# Substitutions in a minibinder against a DUF86 protein

A phenylalanine on one of the target's helices lies at the middle of this binding site, surrounded by aliphatic side chains and a tyrosine, with polar and charged residues at the rim. The target is a DUF86 domain-containing protein from Methanomicrobiales, and the binder is a 63-residue minibinder.

Target sequence: MKDAMLYLIHIRECTDRIARYTQGGKEAFLADEMIQDAVLRNLQTLAESTQRLDEGLKVNHPEIDWRGISGFRNILVHQYLSVNPLRVWNVIEQYLPLLAGTVARMLEEIGDE

Starting binder: SLEELRSIRLRSFFLLFGIFIEPDLSEEDFERLWRLFLRAIGDREEFRDFTREDFRRAFRRYL

Predicted starting complex, target first:
């Protein structure tokens, strides 16, 4: 359980960091390869942390496809330089808020136990 | 429900795995995503009766 809290905090830190890096908006993101690389590194790290998260916690949160994130991470470590930055922006805009919300709820669940 | 779970899985799959696909959305891109889908999530209960043609409809819808 202590390990689960650490991994959840790491995931939250990654989503917070991505949000800070992309405050300049979509056009700035698409124009800046350094920001793109930083976002991809944080996506990889965040996905790796979800792989280490206790399976017992995941069963209560089916809104996240935990196996899907694991598959995504396994591809990303080998092909991150061959990604479509416009579609990465869609992940930032449409996917990350869902994951961040779920992680926040999981942190509350551990705190209540 | 299984139907709601299927929708969640498909949306997240195409959001995440779509980053590896070229903008032209070729038949090669479809084949690559289909294989990735089968390995990653296609064996789950919510996809038991889900066909390759069902996946092509989702591919067209989400990408």
């Amino acid at each position: 359980m202590k390990d689960a809290m650490l991994y959840l905090i790491h995931i939250r830190e990654c989503t917070d960091r991505i949000a800070r890096y992309t405050q300049g908006g979509k056009e700035a993101f698409l124009a800046d390869e350094m920001i793109q690389d930083a976002v991809l590194r944080n996506l990889q790290t965040l996905a790796e942390s979800t792989q280490r998260l206790d399976e017992g916690l995941k069963v209560n949160h089916p809104e996240i496809d935990w196996r899907g994130i694991s598959g995504f991470r396994n591809i990303l470590v080998h092909q991150y330089l061959s990604v479509n930055p416009l579609r990465v922006w869609n992940v930032i805009e449409q996917y990350l808020p869902l994951l961040a919300g779920t992680v926040a709820r999981m942190l509350e669940e551990i705190g209540d136990e | 429900s299984l139907e709601e779970l299927r929708s969640i899985r498909l949306r997240s799959f195409f959001l995440l795995f779509g980053i590896f696909i070229e903008p032209d959305l070729s038949e090669e891109d479809f084949e690559r995503l289909w294989r990735l889908f089968l390995r990653a999530i296609g064996d789950r209960e919510e996809f038991r009766d889900f066909t390759r043609e069902d996946f092509r409809r989702a591919f067209r819808r989400y990408l």

All structures and outcomes here come from computed models assessed at the interface, and none is measured.

The central residue is target Phe72. Leu16, Phe17, Ile19 and Phe20 of the binder's first helix gather around it, while the second helix passes target Arg67, Ile75 and Gln79. Each variant is made from and compared with the reference, the best design so far, which is initially the starting binder. Substitutions carry forward only when a variant becomes the reference.

## Ala40Ile

Binder Ala40, in the second helix, makes a backbone hydrogen bond to target Arg67. With isoleucine here, predicted binding is improved, and the variant becomes the reference.

Ile40 keeps the bond and rests against target Arg67 and Gly68, and binder Phe17 now reaches Gly68 too. Glycine leaves room on a helix surface, and covering that spot probably outweighs the loss of salt bridges to target Asp65 and Arg67.

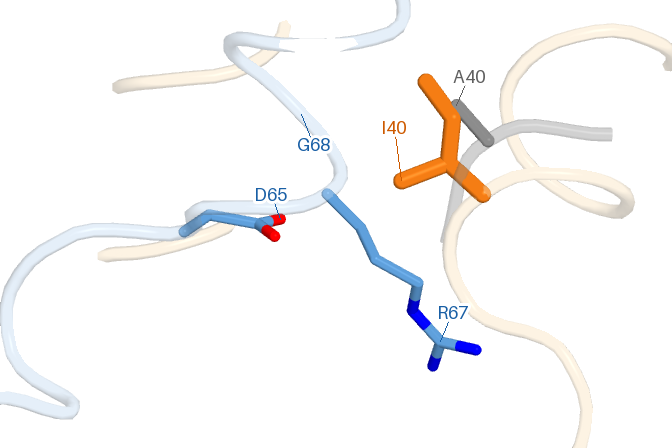
Ala40Ile is shown with the old side chain in gray, the new one in orange, and target Asp65, Arg67 and Gly68 in blue. The close-ups each come from a single predicted structure, whose polar contacts are dashed; a bond that most other predictions lack is treated as absent in the text.

## Ile19Val/Pro23Glu

Binder Ile19 touches target Phe72, Val83, Arg87 and Val88 and bonds backbone to backbone with Asn84, which binder Pro23 only grazes. The pair improves predicted binding and joins Ile40 in the reference.

Val19 retains target Asn84, Arg87 and Val88 but leaves Phe72 and Val83, while Glu23 stays peripheral. Binder Leu16 regains target Ile69, and binder Arg32 and Asp43 engage target Gln79 and Arg67, respectively. The smaller valine may let the helix settle differently, though neither substitution can be credited alone.

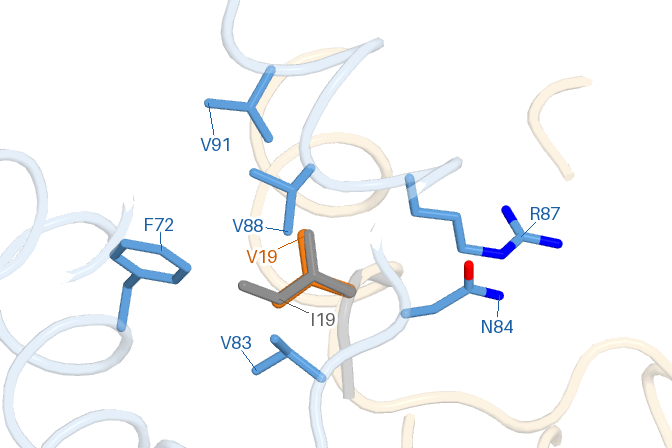
Ile19Val is shown among target Phe72, Val83, Asn84, Arg87, Val88 and Val91.

## Leu16Tyr

Binder Leu16 sits among target Ile69, Phe72, Val91 and Tyr95. Tyrosine in its place greatly reduces predicted binding.

The binder can no longer be placed reliably on the target. A hydrophobic pocket that suits leucine probably cannot accommodate a long, rigid ring with a hydroxyl at its tip.

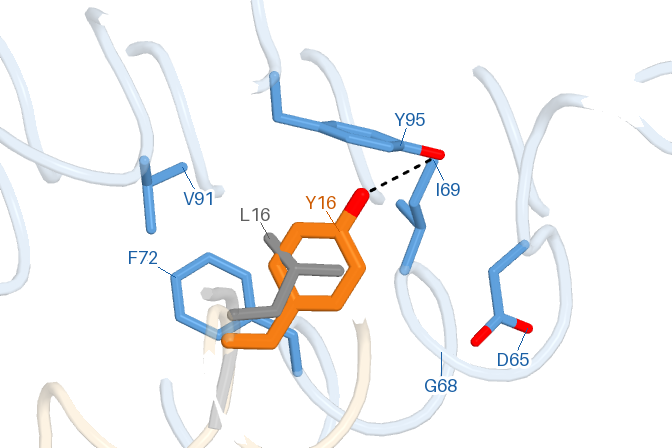
Leu16Tyr is shown with target Ile69, Phe72, Val91 and Tyr95.

## Val19Leu/Phe20Tyr

Binder Val19 lies against target Arg87 and Val88, and binder Phe20 against target Phe72, Ile75, Leu76 and Val83. Predicted binding is sharply reduced when both are enlarged.

Leu19 adds contact with target Phe72 and Ile75, but Tyr20 leaves its hydrophobic patch and only brushes Gln79 and Ser82. Binder Leu36 also loses target Ile75. The hydroxyl may be costly to bury, or Leu19 may crowd the ring out.

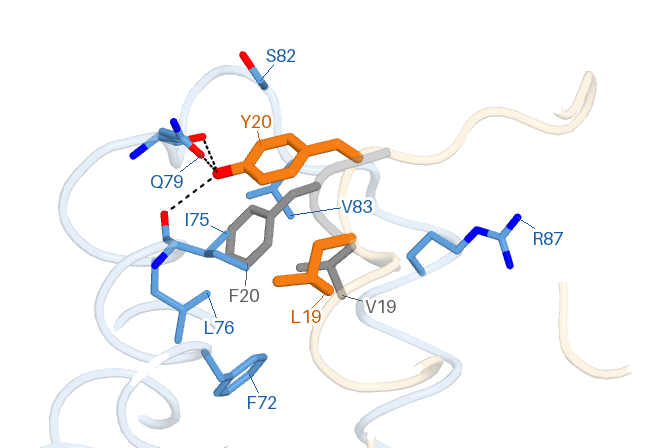
Val19Leu/Phe20Tyr is shown with target Phe72, Ile75, Leu76, Gln79, Ser82, Val83 and Arg87.

## Glu23Gln/Leu63Val

Binder Glu23 makes glancing contact with target Asn84, as the binder's terminal Leu63 does with target Arg87. This variant has reduced predicted binding.

Gln23 has no lasting partner, and Val63 bonds to Arg87 through its backbone. The polar links from binder Arg32 and Asp43 to the target disappear. The local contacts offer no clear explanation.

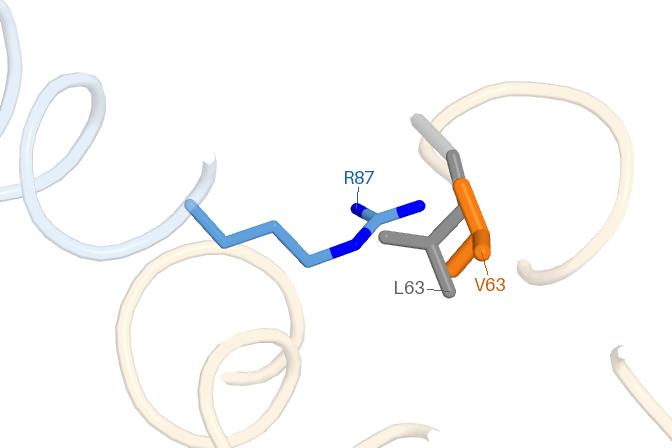
Leu63Val is shown beside target Arg87.

## Leu16Ile/Leu63Val

Binder Leu16 spans target Ile69, Phe72, Val91 and Tyr95, whereas binder Leu63 just reaches target Arg87. Together the substitutions reduce predicted binding.

Ile16 holds Phe72 and Tyr95 but loses Ile69 and Val91, and Val63 remains marginal. Branching nearer the backbone seems to fill the pocket less well. However, Leu63Val is shared with the previous variant and may contribute to both losses.

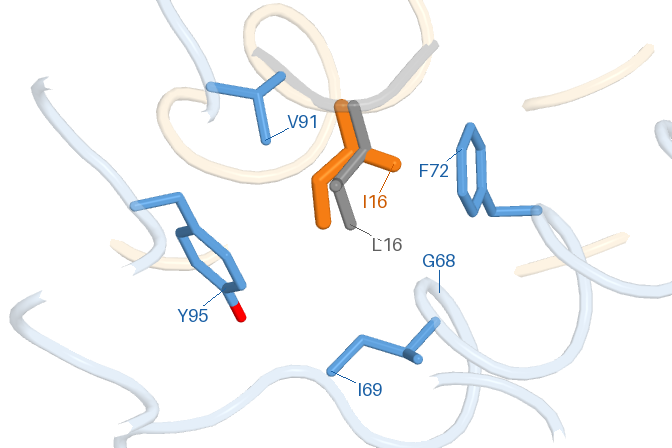
Leu16Ile is shown among target Gly68, Ile69, Phe72, Val91 and Tyr95.

## Leu15Phe/Arg32Lys

Binder Leu15 lies across target Asn90, Gln94 and Tyr95, and binder Arg32 hydrogen-bonds to target Gln79. The result is a large reduction in predicted binding.

Phe15 keeps the same neighbors, Lys32 finds no consistent partner, and binder Leu16 loses target Val91. The bulkier ring may disturb the seating of Leu16, although its effect cannot be separated from that of the lysine.

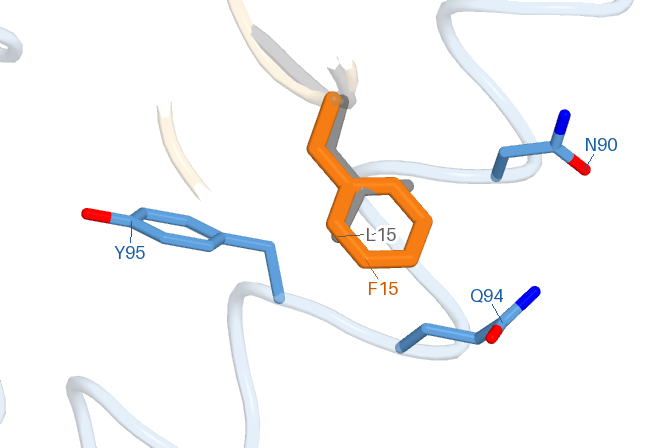
Leu15Phe is shown against target Asn90, Gln94 and Tyr95.

## Leu5Phe/Ile21Leu

Binder Leu5 rests on target Pro62, and binder Ile21, in the loop after the first helix, skims target Asn84 and Arg87. Predicted binding is essentially unchanged, so the reference stands.

Phe5 stays on Pro62, and the Leu21 backbone bonds to Asn84. Binder Arg32 loses its bond to target Gln79, suggesting that this link is dispensable or readily offset.

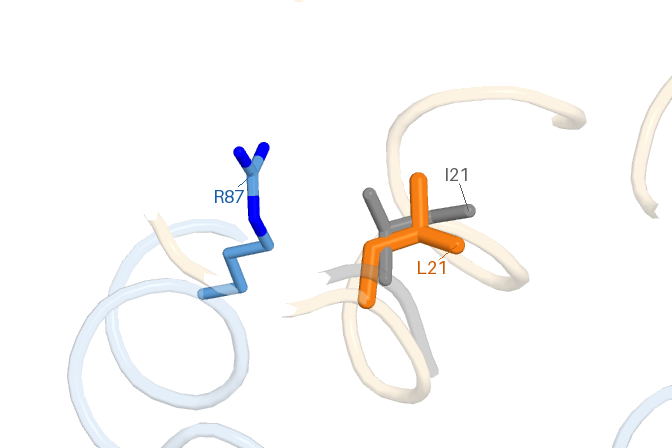
Ile21Leu is shown near target Arg87.

## Gly18Ala

Binder Gly18, in the first helix, makes only faint contact with target Arg87. Adding a methyl group leaves predicted binding about the same, and glycine is retained.

Ala18 leans on Arg87, and binder Val19 reaches target Phe72. There appears to be room for the methyl, but covering a little more of a flexible rim residue may be worth little.

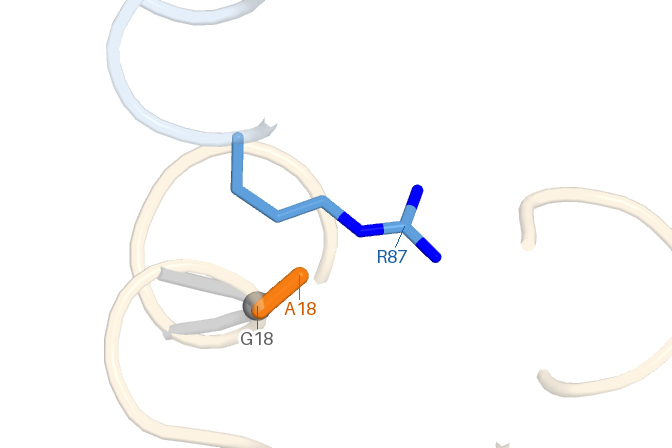
Gly18Ala is shown next to target Arg87.

## Arg9Ser/Ile40Asp

Binder Arg9 hydrogen-bonds to the backbone of target Pro62 and lies along Asp65. In this reference, binder Ile40 lightly touches target Arg67, Gly68 and Gly71. Replacing both reduces predicted binding.

Ser9 bonds to Asp65 instead of Pro62. Asp40 sits loosely near target Arg67, Gly71 and Ile75 without forming a salt bridge. Either the shorter reach of serine or an unpaired charge beside a nonpolar surface could be responsible.

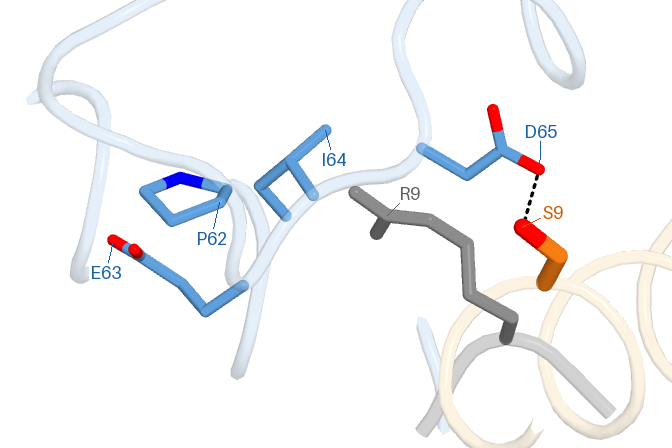
Arg9Ser is shown with target Pro62, Glu63, Ile64 and Asp65.

## Val19Ile/Ile40Ala

Binder Val19, against target Arg87 and Val88, and binder Ile40, near target Arg67, Gly68 and Gly71, revert to their starting residues. Predicted binding is reduced.

Ile19 adds target Phe72 and Val83, but Ala40 only grazes Arg67, and binder Phe17 loses target Gly68. This mirrors Ala40Ile and suggests that Ile40 acts partly by supporting Phe17, although Ile19 may share the cost.

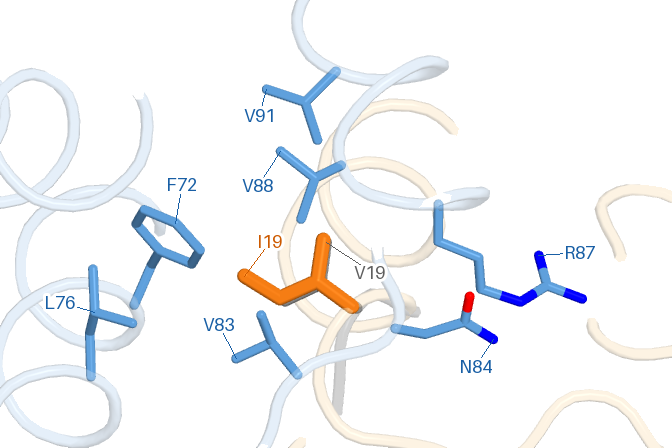
Val19Ile is shown among target Phe72, Val83, Asn84, Arg87 and Val88.

## Phe20Met/Arg44Glu

Binder Phe20 covers target Phe72, Ile75, Leu76 and Val83, while binder Arg44 sits near the like charge of target Arg67. The combination lowers predicted binding.

Glu44 forms a salt bridge with Arg67, but Met20 keeps only Ile75, and binder Leu36 loses that same target residue. The new charge pair apparently cannot make up for the lost hydrophobic packing.

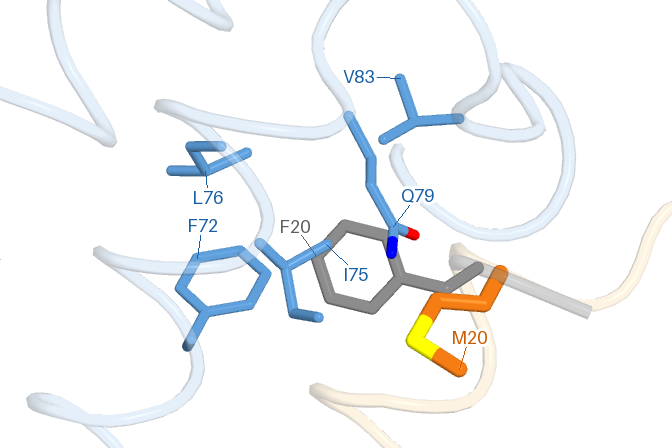
Phe20Met is shown with target Phe72, Ile75, Leu76, Gln79 and Val83.

## Ile41Arg

Binder Ile41, in the second helix, is at the edge of contact with target Asp65 and Arg67. With arginine, predicted binding is effectively unchanged, and the substitution is not kept.

Arg41 merely brushes Arg67 and does not pair with Asp65. Binder Asp43 loses its salt bridge to target Arg67, which suggests that this bridge contributes little.

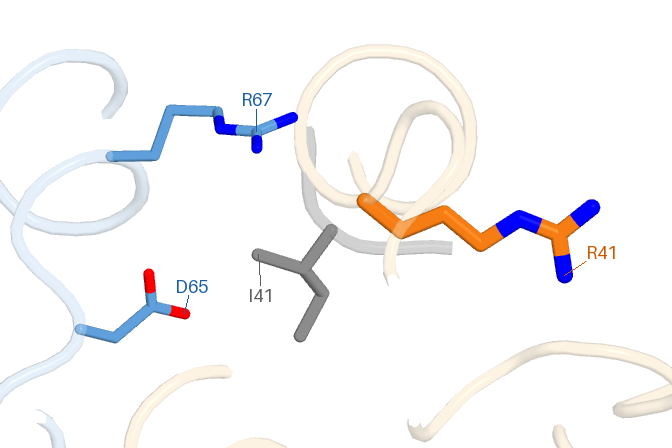
Ile41Arg is shown near target Asp65 and Arg67.

## Phe20Met/Arg44Trp

Binder Phe20, on target Phe72, Ile75, Leu76 and Val83, again becomes methionine, while binder Arg44, beside target Arg67, becomes tryptophan. Predicted binding is greatly reduced.

Trp44 lies against Arg67, and Met20 again holds only Ile75. The loss is larger than with Glu44, perhaps because tryptophan offers no salt bridge to offset the missing Phe20 ring.

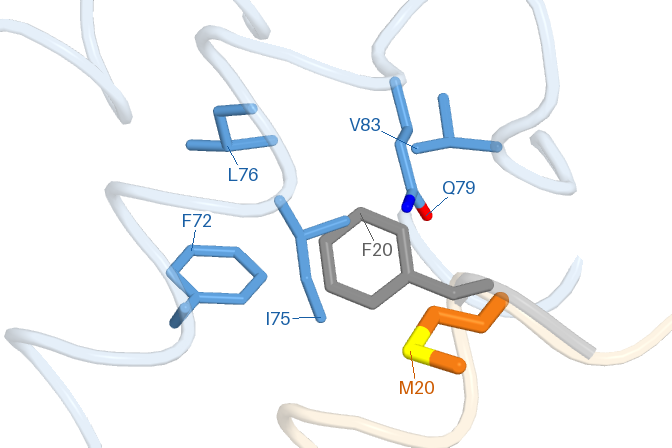
Phe20Met is shown facing target Phe72, Ile75, Leu76, Gln79 and Val83.

## Phe20Met/Ile40Met

Methionine replaces both binder Phe20, on the patch around target Leu76, and binder Ile40, near target Arg67, Gly68 and Gly71. The variant shows reduced predicted binding.

Met40 contacts Arg67 and makes a backbone bond to it. Met20 is once more confined to target Ile75, and binder Phe17 loses target Phe72. The same retreat with three different partners points to Phe20Met as the likely cause, though it is never tested alone.

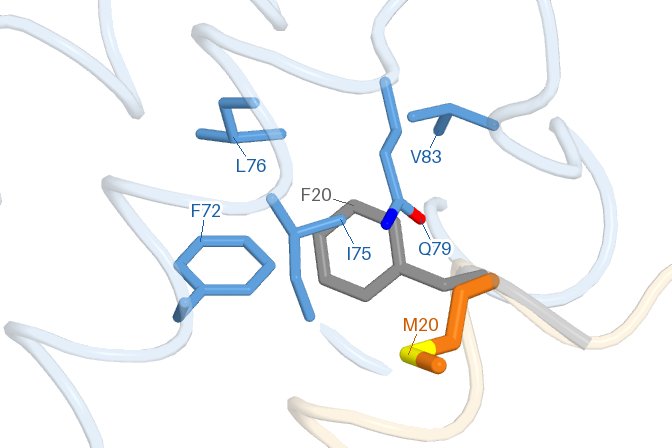
Phe20Met is shown alongside target Phe72, Ile75, Leu76, Gln79 and Val83.

## Leu16Ala/Arg44Gln

Binder Leu16 fills the space between target Ile69, Phe72, Val91 and Tyr95, and binder Arg44 neighbors target Arg67. Here predicted binding is severely reduced.

No dependable bound arrangement emerges, so contacts cannot be read. Alanine probably leaves the pocket largely empty, though a contribution from Gln44 cannot be excluded.

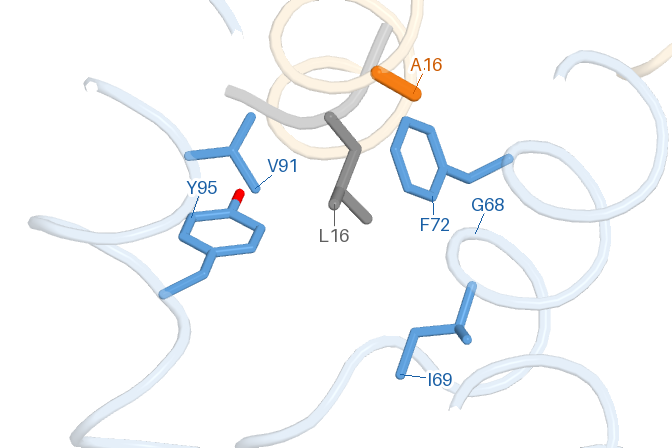
Leu16Ala is shown with target Gly68, Ile69, Phe72, Val91 and Tyr95.

## Leu15Asp/Glu23His

Binder Leu15 contacts target Asn90, Gln94 and Tyr95, while binder Glu23 skims target Asn84. These substitutions strongly reduce predicted binding.

Asp15 touches and hydrogen-bonds to Tyr95 but gives up Asn90 and Gln94, and His23 stays marginal. Binder Leu16 loses target Ile69 and Tyr95. As in the Phe15 variant, a change at position 15 accompanies poorer seating of Leu16, a plausible common cause.

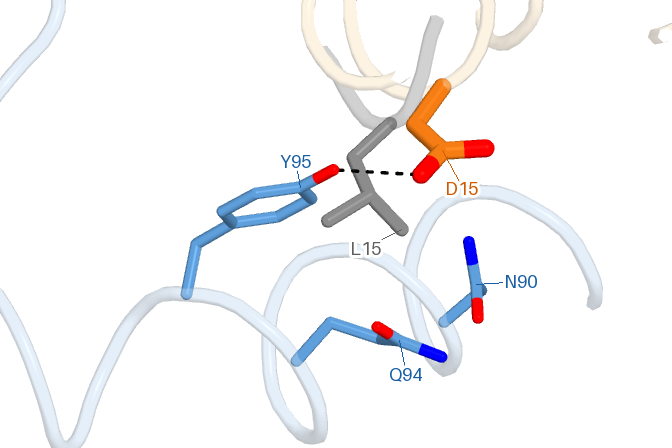
Leu15Asp is shown beside target Asn90, Gln94 and Tyr95.

## Ile21Tyr/Glu22Ser

In the binder's loop, Ile21 lightly touches target Asn84 and Arg87, and Glu22 has no persistent target contact. Predicted binding is improved, making this variant the reference.

The Tyr21 backbone bonds to target Asn84 and Arg87. The backbones of binder Ser22 and Gly18 also bond to Arg87, and binder Glu23 bonds to Asn84, while the polar links from binder Arg32 and Asp43 lapse. The new side chains may favor a loop shape that presents its backbone to the target, but their separate roles are unresolved.

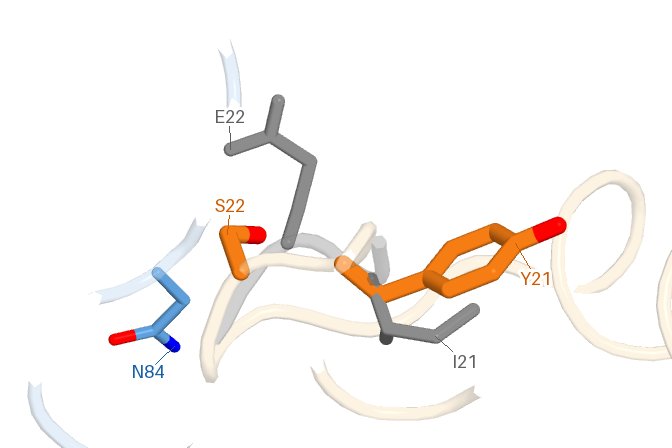
Ile21Tyr/Glu22Ser is shown near target Asn84.

## Val19Ile/Asp29Glu

Binder Val19 now touches target Phe72, Val83, Arg87 and Val88 and keeps its backbone bond to Asn84. Binder Asp29, in the second helix, has no regular target partner. Enlarging both reduces predicted binding.

Ile19 makes the same contacts as valine and Glu29 gains none, while binder Tyr21 loses its bond to target Asn84. The extra carbon at position 19 may nudge the loop. That fits the other comparisons of valine with larger residues here, although each includes a second substitution.

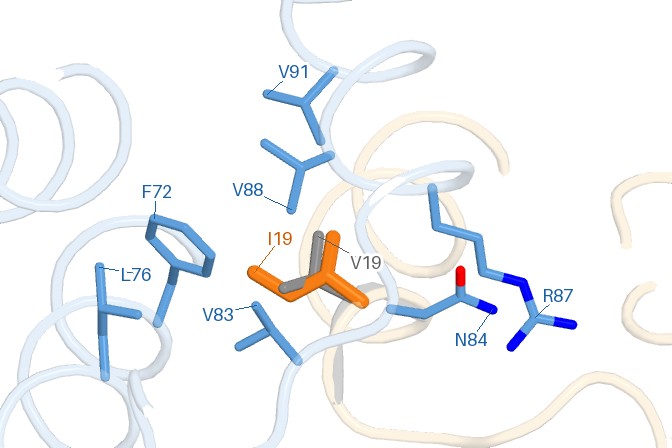
Val19Ile is shown with target Phe72, Leu76, Val83, Asn84, Arg87, Val88 and Val91.

## Ile19Val/Ile21Tyr/Glu22Ser/Pro23Glu/Ala40Ile

The best design overall is the Ile21Tyr/Glu22Ser variant, which also carries Ala40Ile and Ile19Val/Pro23Glu. Its predicted binding is greatly improved over the start, and its interface is modelled with confidence.

Final binder: SLEELRSIRLRSFFLLFGVFYSEDLSEEDFERLWRLFLRIIGDREEFRDFTREDFRRAFRRYL

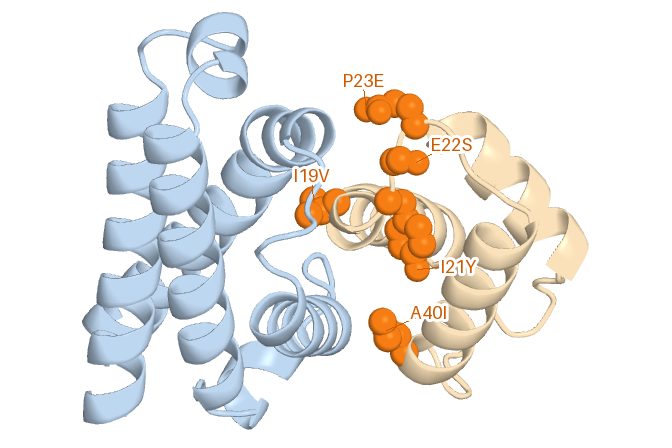
The whole final complex is shown with the target in pale blue, the binder in pale orange, and side chains that differ from the start as orange spheres.

## What this target wants from a binder

The predictions favor a closely fitted hydrophobic core around target Phe72. Binder position 16 suits leucine, which reaches target Ile69, Val91 and Tyr95, and position 20 suits phenylalanine, which covers Ile75, Leu76 and Val83. Binder Leu15 and the compact Val19 flank this core. Binder Phe17, never varied, lies over target Gly68 and Gly71, and nearby position 40 does better with isoleucine than alanine.

At the rim, the models favor a binder loop whose backbone hydrogen-bonds to target Asn84 and Arg87, as with Tyr21 and Ser22. Salt bridges to target Arg67 and the hydrogen bond to Gln79 appear less important, and binder positions 5, 18 and 41 tolerate the substitutions tried without gain.

The predictions argue against enlarging, shrinking or rebranching Leu16, exchanging Phe20 for methionine or tyrosine, putting phenylalanine or aspartate at position 15, and going larger than valine at 19. Most of these cautions rest on paired substitutions, but they point the same way: a new polar contact at the rim is not expected to repay a poorer fit in the core.